Side-chain edits in an antibody Fv modelled against a WXG100 family protein

The starting design is an antibody Fv that sits across the helices of a WXG100 family type VII secretion target from Actinomycetes.

Target: MSNLRGGNLEEMRLMSKMFSENAGKLNGIISVLNSRTAGSEHIWTGPAADRFRTAWSEARASFEKMRLALDEASTAVNKSAQNIETATR

Starting design: VH: QVQLVQSGAEVKKPGASVKVSCKASGYSSRIPFINWVRQAPGQGLEWMGWIYSSSGITNYAQKVQGRVTMTADTSTSTAYMDLRSLRSDDTAVYYCAREYRPDSSYYYYIMDVWGQGTTVTVSS VL: DIVMTQTPLSLSVTPGQPASISCKSSQSFVSKYSNLRFYWYLQKPGQPPQLLIYEGSKRASGVPDRFSGSGSGTDFTLKISRVEAEDVGIYYCMQALQSPYTFGQGTKVEIK

The predicted pose of the binder on its target:
């Protein structure tokens, strides 16, 4: 793999950092919504409330997979930058 | 071995500005993230933000947004933190710290090398 | 902002005895694999902070194996199996899960 511009490794490492930062933000969103949903047991009961909390539990699993995908993307970009750096020395 | 050497102590009046420098020696071809962290007397650590030195892209803590400017000069391997409109509660030791991803390990960044600290005193 | 709460804030330990410091996060770290953005630092008297533990449990280079980190979700622990004189200082937990990065209040460890 050839990179004809010297700044590409630097841009890739910044991109890797940005994916990592956004994975952290998504963790925060999941954490806040999960806390609010768990706390709703004290103020909202009945079949509709139970269905909502079950649906959130299922949705949470999907959001956690998305968060992991962001971290894996960050890692993949970083690994690619390292491989390019090693190959060009 | 990488070292971060910071500028000397400063005494300022309220309303003034201060610019702290952080010079890297042993700096590799990798371009690090430089974090700024301060510590008020007898208190804990407070993160102020980071700069990616090669691009000048920054990420500031909301608490200091609008009063802080972080810059870097790659030709001298020096990062700068400029804090404006100083108040007495800005009295602190200001640290710079290198943040980077040390190997092919997935996911983590570390702040392993810290400057010696710069004492900034803001008093009437 | 994520609030990191340490307990205790002060420890006085006989040399050679174990010590344990707890850190509780106001937000959960939802994955315990590659996404743990939790750290421990030691600040010895008159020195800048030094990294002890990253990713919740991994020791930084040069850190003795008497230091260990553990935890998940909101609860994290730093243990020192045998405290030595060189371990004196203030221990901070830190999260880099989201901006602003935040530290606990610190736990001062002293030798009796």
């Amino acid at each position: 793999m050839s990179n004809l511009r010297g700044g590409n490794l630097e841009e890739m490492r910044l991109m890797s950092k940005m994916f990592s930062e956004n994975a952290g933000k998504l963790n925060g969103i999941i954490s806040v919504l999960n806390s609010r949903t768990a706390g709703s047991e004290h103020i909202w009961t009945g079949p509709a409330a139970d269905r909502f909390r079950t649906a959130w539990s299922e949705a949470r699993a999907s959001f956690e997979k998305m968060r992991l995908a962001l971290d894996e993307a960050s890692t993949a970009v970083n690994k690619s930058a390292q491989n390019i750096e090693t190959a060009t020395r | 071995q990488v070292q971060l050497v910071q500028s000397g102590a400063e005494v300022k009046k309220p309303g003034a500005s201060v610019k702290v420098s952080c010079k890297a020696s042993g700096y590799s071809s990798r371009i690090p993230f430089i974090n700024w962290v301060r510590q008020a007397p007898g208190q804990g650590l407070e993160w102020m933000g980071w700069i990616y030195s090669s691009s000048g892209i920054t990420n500031y803590a909301q608490k200091v947004q609008g009063r802080v400017t972080m810059t870097a000069d790659t030709s001298t391997s020096t990062a700068y933190m400029d804090l404006r409109s100083l108040r007495s509660d800005d009295t602190a030791v200001y640290y710079c710290a290198r943040e980077y991803r040390p190997d092919s390990s997935y996911y983590y960044y570390i702040m392993d090398v810290w400057g010696q600290g710069t004492t900034v005193t803001v008093s009437s | 902002d994520i609030v990191m709460t340490q307990t205790p804030l002060s420890l006085s330990v006989t040399p050679g005895q174990p010590a344990s410091i707890s850190c509780k996060s106001s937000q959960s770290f939802v994955s315990k694999y590659s996404n743990l953005r939790f750290y421990w630092y030691l600040q010895k008297p008159g020195q800048p902070p030094q990294l002890l533990i990253y990713e919740g449990s991994k020791r930084a280079s040069g850190v003795p194996d008497r230091f260990s980190g553990s935890g998940s979700g909101t609860d994290f622990t730093l243990k020192i199996s045998r405290v030595e004189a060189e371990d004196v200082g203030i221990y901070y937990c830190m999260q880099a899960l989201q901006s602003p990065y935040t530290f606990g209040q610190g736990t001062k460890v002293e030798i009796k």

Numbering is sequential along each chain. Binder residues are marked VH or VL, and unmarked residues belong to the target. Every structure and reported effect comes from computational prediction, not measurement.

VH Phe33, VH Trp50, VH Tyr52 and VH Ile57 together cover Leu14, Lys17 and Met18, with VH Glu99 forming a salt bridge to Lys17. VH Arg30 pairs with Glu85, and VH Arg101 reaches Ser74 and Asn78. The light chain meets Ser20, Glu21, Asn27, Ser31, Glu64, Arg67 and Asp71. This design is the first lead.

Mutant 1. VH Ile31 to Val and VL Arg37 to Val together hurt predicted binding. In the lead, VH Ile31 rests against Glu10, while VL Arg37 hydrogen-bonds to Ser20 and forms a salt bridge with Asp71. Valine can make neither polar interaction, which may explain the loss, but the mutant cannot be placed reliably on the target.

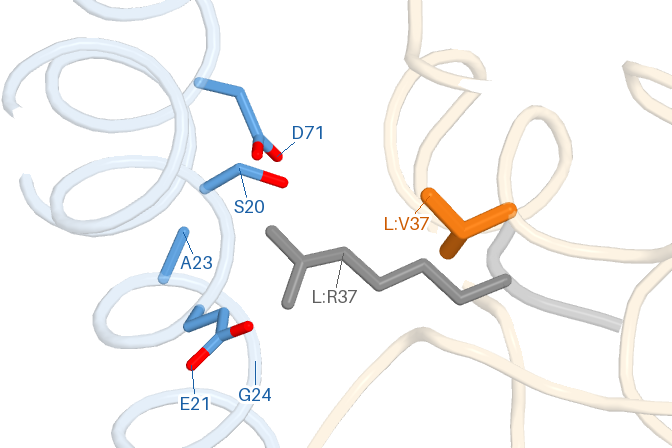
VL Arg37 to Val near Ser20, Glu21 and Asp71, with the old side chain gray, the new one orange and target residues blue. Each close-up shows one of several predicted models, with close polar atoms joined by dashes; the description keeps to bonds found in a majority of the models.

Mutant 2. Following VH Tyr52 to Trp, VH Tyr107 to Lys and VH Tyr109 to Arg, the Fv is predicted to bind far more weakly. VH Tyr52 originally contacts Glu10 and Leu14, VH Tyr107 grazes Asp71 and Thr75, and VH Tyr109 hydrogen-bonds to Ser16 and the Lys17 backbone. Arginine beside Lys17 could be repelled, though no dependable pose emerges to confirm this.

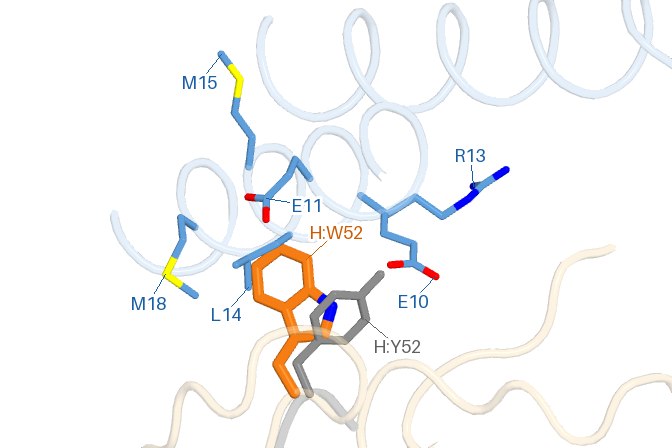
VH Tyr52 to Trp, overlaid on the starting pose near Glu10, Leu14 and Met18.

Mutant 3. With VH Tyr108 to Phe, VL Ser31 to Gly and VL Tyr33 to Phe, predicted engagement of the target intensifies. Neither tyrosine has a stable contact, whereas VH Phe108 lies against Asp71 and VL Phe33 brushes Leu68. The glycine gives up a hydrogen bond to Arg67, but the VL Lys32 backbone gains one, and VL Val30 reaches Ser31. The light-chain loop may therefore settle more closely. All three edits enter the current lead.

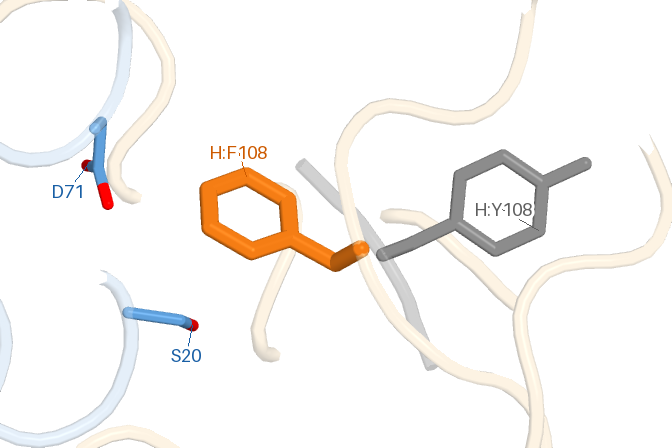
VH Tyr108 to Phe beside Ser20 and Asp71.

Mutant 4. VH Tyr52 to Leu, VL Gly31 to Asn and VL Leu97 to Lys, built on the current lead, give a much weaker predicted binder. The edits replace the ring over Glu10 and Leu14, enlarge a glycine near Arg67 and put a charge where leucine meets Asn27. Any of these could disturb the fit, and the mutant's position is too uncertain to distinguish them.

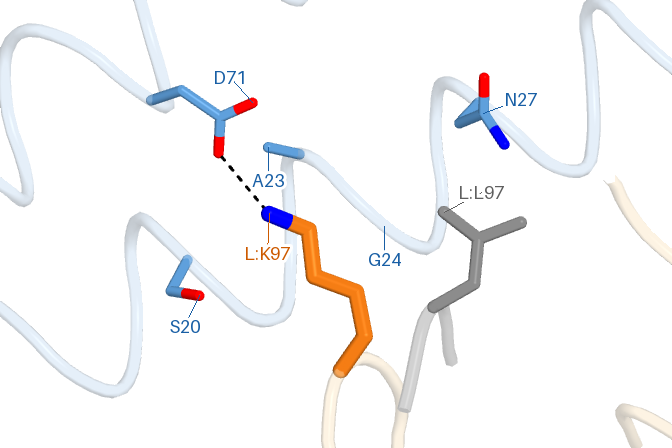
VL Leu97 to Lys near Gly24, Asn27 and Asp71.

Mutant 5. Setting VH Phe33 to Asp plus VH Tyr52 to Asn against the current lead, the predicted advantage goes to the lead. The aspartate turns packing against Leu14 and Lys17 into a salt bridge with Lys17. The asparagine keeps Leu14 but loses Glu10. The pose shifts, adding hydrogen bonds to Asn78 and breaking the one from VH Arg101 to Ser16. The new ion pair apparently cannot repay the loss of two rings from a largely nonpolar patch.

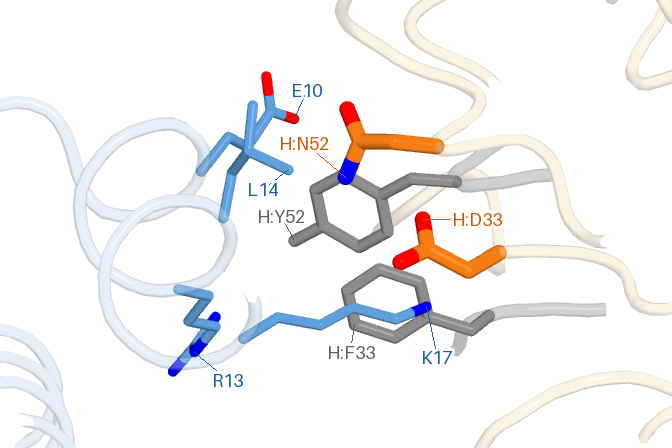
VH Tyr52 to Asn and VH Phe33 to Asp with Glu10, Leu14 and Lys17.

Mutant 6. With VH Pro102 to Asp and VL Lys32 to Pro present, the modelled hold on the target tightens. VH position 102 makes no lasting contact in either form. VL Pro32 keeps the backbone hydrogen bond to Arg67 and adds packing against Leu68, plausibly stiffening the loop while removing a positive charge near Arg67. Elsewhere, VH Ser54 bonds to Glu10 and VH Tyr106 engages Asn78 and Gln82, although VL Arg37 loses its Asp71 salt bridge. Both edits join the current lead.

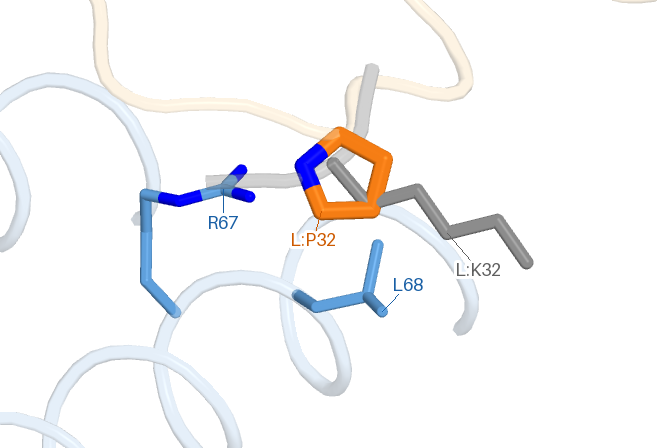
VL Lys32 to Pro next to Arg67 and Leu68.

Mutant 7. VH Tyr100 to Phe, VH Tyr106 to Thr and VL Leu97 to Arg badly hurt predicted binding. VH position 100 has no steady contact before or after, and the threonine loses the Asn78 and Gln82 contacts. VL Arg97 abandons Gly24 and Asn27 for Ala23 and a salt bridge with Asp71, which brings it near the like charge of Arg67. Two light-chain backbone bonds to Asn27 and Ser31 also disappear. These losses appear to outweigh the salt bridge.

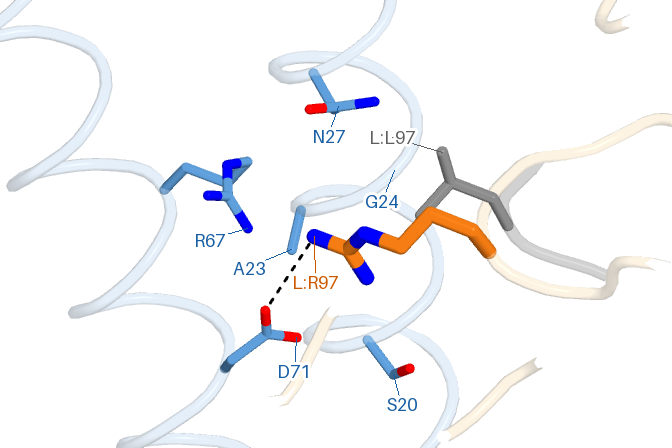
VL Leu97 to Arg among Ala23, Gly24, Asn27, Arg67 and Asp71.

Mutant 8. After VH Arg101 to Ser and VL Leu97 to Arg, predicted binding is far weaker. In the current lead, VH Arg101 hydrogen-bonds to Ser16 and Ser74 and lies along Asn78, a span that serine is probably too short to cover. The leucine against Gly24 and Asn27 goes at the same time, and no reliable arrangement is found.

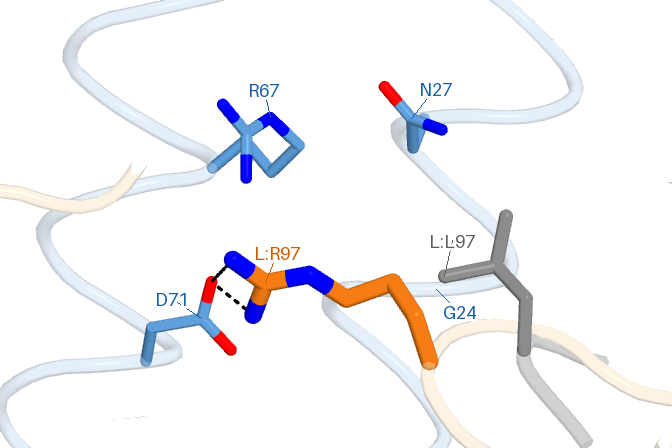
VL Leu97 to Arg with Gly24, Asn27, Arg67 and Asp71.

Mutant 9. With VH Ser55 to Arg and VH Asp103 to Ala, predicted engagement wanes. Locally, both gain contacts: the arginine pairs with Glu11 where serine only skims Leu14, and the alanine newly touches Gln82. However, VH Tyr106 leaves Asn78 and Gln82 for Thr75, and VH Asn59 loses its hydrogen bond to Glu21. The contacts do not clearly explain the decline.

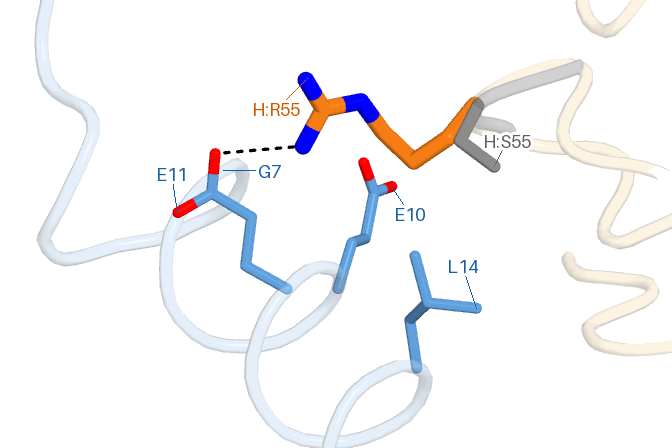
VH Ser55 to Arg near Glu10, Glu11 and Leu14.

Mutant 10. The mutant carrying VH Ser54 to Ala, VH Arg101 to Ser and VL Leu97 to Arg is predicted to be a much weaker binder than the current lead. It repeats mutant 8, additionally removes the hydroxyl that bonds to Glu10, and again lacks a credible pose. The two shared edits already produce a large loss, so little can be inferred about the alanine.

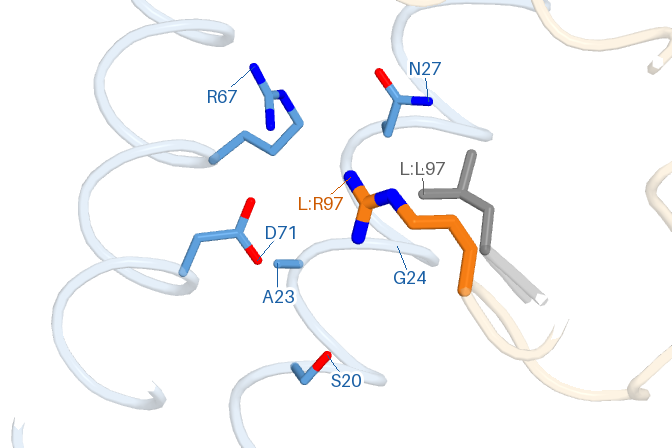
VL Leu97 to Arg near Ser20, Gly24, Asn27 and Asp71.

Mutant 11. Comparing VH Phe33 to Asp, VH Trp50 to Tyr and VH Tyr106 to Phe with the current lead, the prediction strongly favors the lead. There, VH Phe33 and VH Trp50 cover Leu14, Lys17, Met18 and Glu21, while VH Tyr106 meets Asn78 and Gln82. Reducing the aromatic cover around Lys17 is a plausible cause, as in mutant 5, but the new contacts cannot be established.

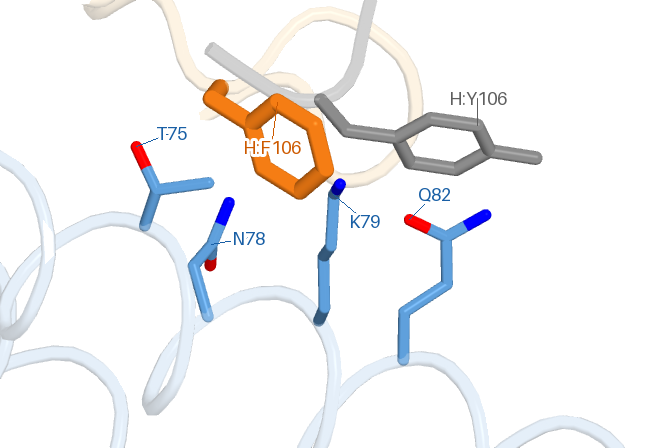
VH Tyr106 to Phe beside Thr75, Asn78, Lys79 and Gln82.

Mutant 12. When VH Ser54 to Ala and VH Ile57 to Val are present, the predicted hold tightens. The alanine still rests on Glu10 without the hydrogen bond, and valine keeps the Leu14 contact. VH Asp103 now packs against Gln82, and VH Tyr106 against Thr75 and Asn78, while hydrogen bonds to Glu21 and Asn78 are lost. The smaller side chains may let the heavy chain seat better, although neither edit is tested alone. Both pass into the current lead.

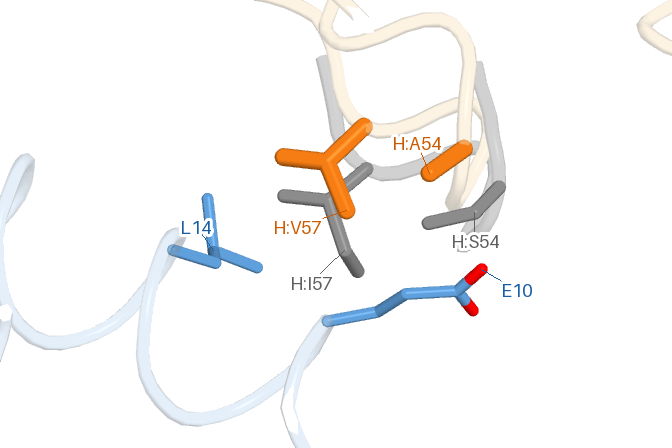
VH Ser54 to Ala and VH Ile57 to Val against Glu10 and Leu14.

Mutant 13. VH Tyr52 to Lys and VL Ser28 to Thr severely impair predicted binding. Lysine could in principle pair with Glu10, but it removes the ring covering Leu14. Threonine adds a branch where the backbone bonds to Asn27 and Ser31. The mutant has no well-defined placement, so both explanations remain tentative.

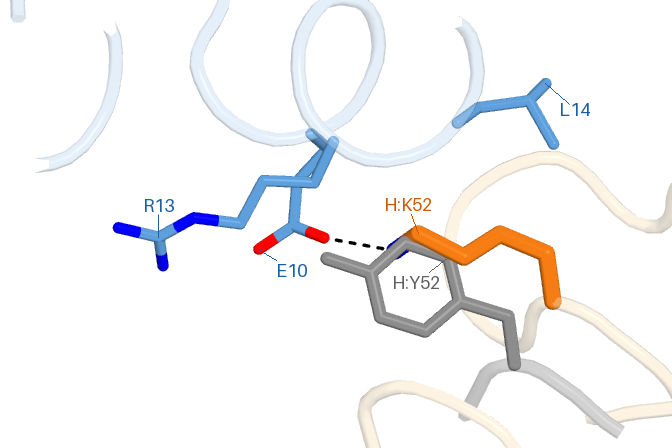
VH Tyr52 to Lys near Glu10, Arg13 and Leu14.

Mutant 14. Following VH Arg101 to Tyr and VL Leu97 to Lys, the Fv is expected to bind much more weakly. VH Arg101 now bonds to Ser16, Ser74 and Thr75, a network that one tyrosine hydroxyl is unlikely to reproduce. Lysine again displaces the leucine at Gly24 and Asn27, and the pose is unresolved.

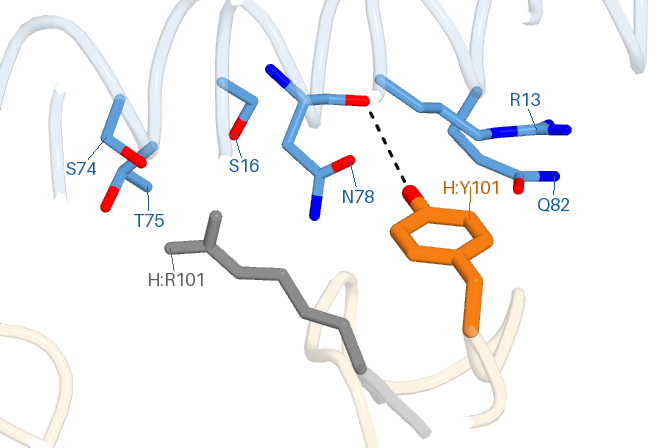
VH Arg101 to Tyr among Ser16, Ser74, Thr75 and Asn78.

Mutant 15. With VL Phe29 to Asn, VL Phe33 to Asp and VL Ser34 to Ala, modelled engagement falls sharply. VL position 29 only grazes Asn27 in either form. The aspartate loses the ring's packing on Arg67 without forming a salt bridge, and the alanine loses Asp71. VL Gln27 and VL Ser28 also give up hydrogen bonds to Asn27 and Ser31, suggesting that the loop as a whole fits less well.

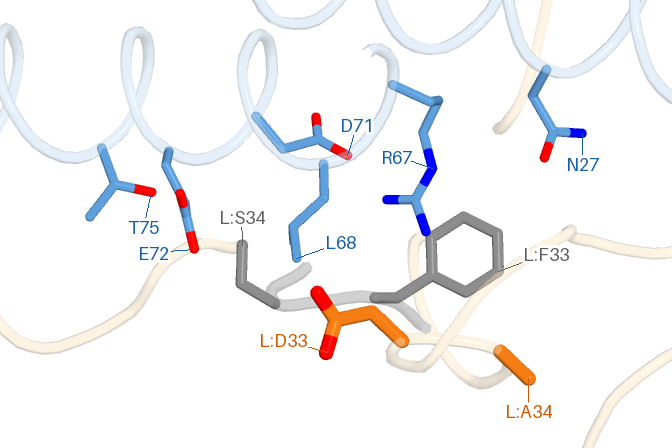
VL Phe33 to Asp and VL Ser34 to Ala near Arg67, Leu68 and Asp71.

Mutant 16. Built from the current lead, the mutant with VL Pro32 to Tyr and VL Phe33 to Ile is the weaker predicted binder. The tyrosine packs against Asn27 and Arg67, and the backbone bond to Arg67 passes to VL Gly31. The isoleucine loses Arg67, perhaps because a flat ring suits an arginine side chain better. The salt bridge from VH Arg30 to Glu85 also breaks.

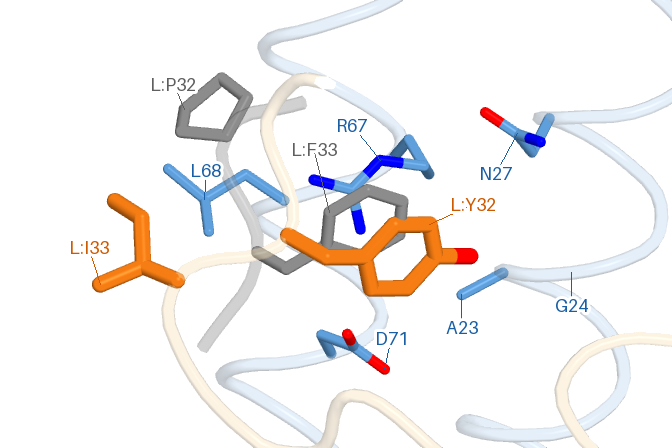
VL Pro32 to Tyr and VL Phe33 to Ile with Asn27, Arg67 and Leu68.

Mutant 17. Between VH Arg101 to Ser plus VL Leu97 to Phe and the current lead, the predicted advantage lies with the lead by a wide margin. Serine removes the arginine's reach to Ser16, Ser74 and Thr75, while phenylalanine adds bulk at Gly24 and Asn27. No trustworthy pose results. Because this replacement for VL Leu97 is neutral, added charge there cannot explain every loss in the series.

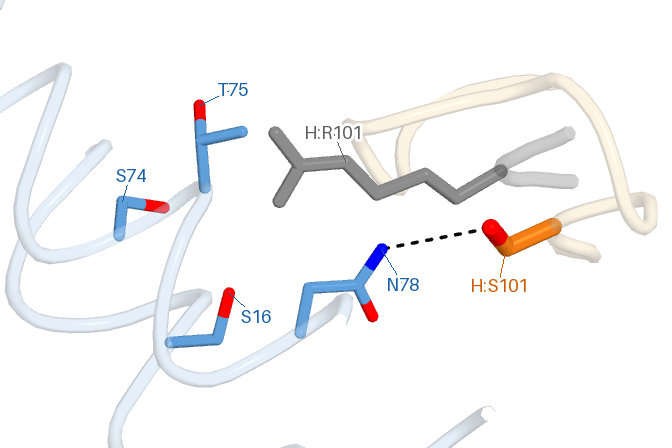
VH Arg101 to Ser with Ser16, Ser74, Thr75 and Asn78.

The best design is mutant 12. Relative to the start, it carries VH Ala54, VH Val57, VH Asp102, VH Phe108, VL Gly31, VL Pro32 and VL Phe33. Its predicted binding is far better, and its modelled interface is moderately confident.

Final design: VH: QVQLVQSGAEVKKPGASVKVSCKASGYSSRIPFINWVRQAPGQGLEWMGWIYSASGVTNYAQKVQGRVTMTADTSTSTAYMDLRSLRSDDTAVYYCAREYRDDSSYYFYIMDVWGQGTTVTVSS VL: DIVMTQTPLSLSVTPGQPASISCKSSQSFVGPFSNLRFYWYLQKPGQPPQLLIYEGSKRASGVPDRFSGSGSGTDFTLKISRVEAEDVGIYYCMQALQSPYTFGQGTKVEIK

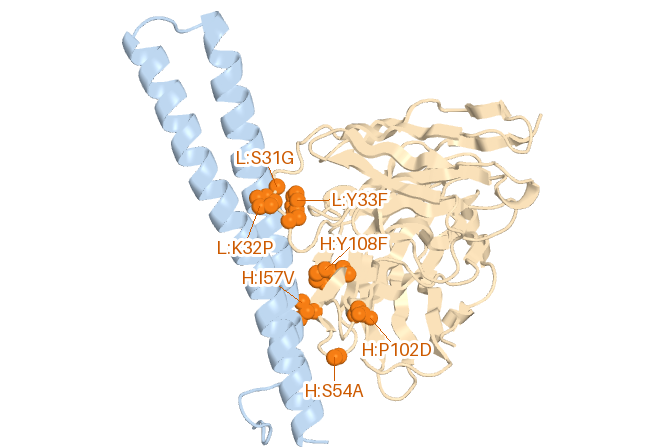
The whole final complex, with the target pale blue, the binder pale orange and side chains that differ from the start as orange spheres.

Since edits always come in groups, individual preferences are inferred. On the heavy chain, the predictions favor aromatic cover of Leu14, Lys17 and Met18 by VH Phe33, VH Trp50 and VH Tyr52, flanked by the small VH Ala54 and VH Val57. They also favor a long, multiple hydrogen-bond donor, VH Arg101, reaching Ser16, Ser74 and Thr75, and a ring at VH 106 along Thr75, Asn78 and Lys79. The salt bridges from VH Glu99 to Lys17 and VH Arg30 to Glu85 are present in both the starting and final designs, though neither is tested directly.

On the light chain, the predictions favor a loop whose backbone bonds to Asn27, Ser31 and Arg67, with VL Gly31, VL Pro32 and a ring at VL 33 against Arg67. They retain a medium-sized nonpolar side chain, VL Leu97, over Gly24 and Asn27, and a polar VL Arg37 at Ser20 and Glu21. They disfavor the tested replacements of VH Tyr52, VH Arg101 and VL Leu97, and above all the exchange of well-packed rings or leucine for charged side chains, even where a new salt bridge forms.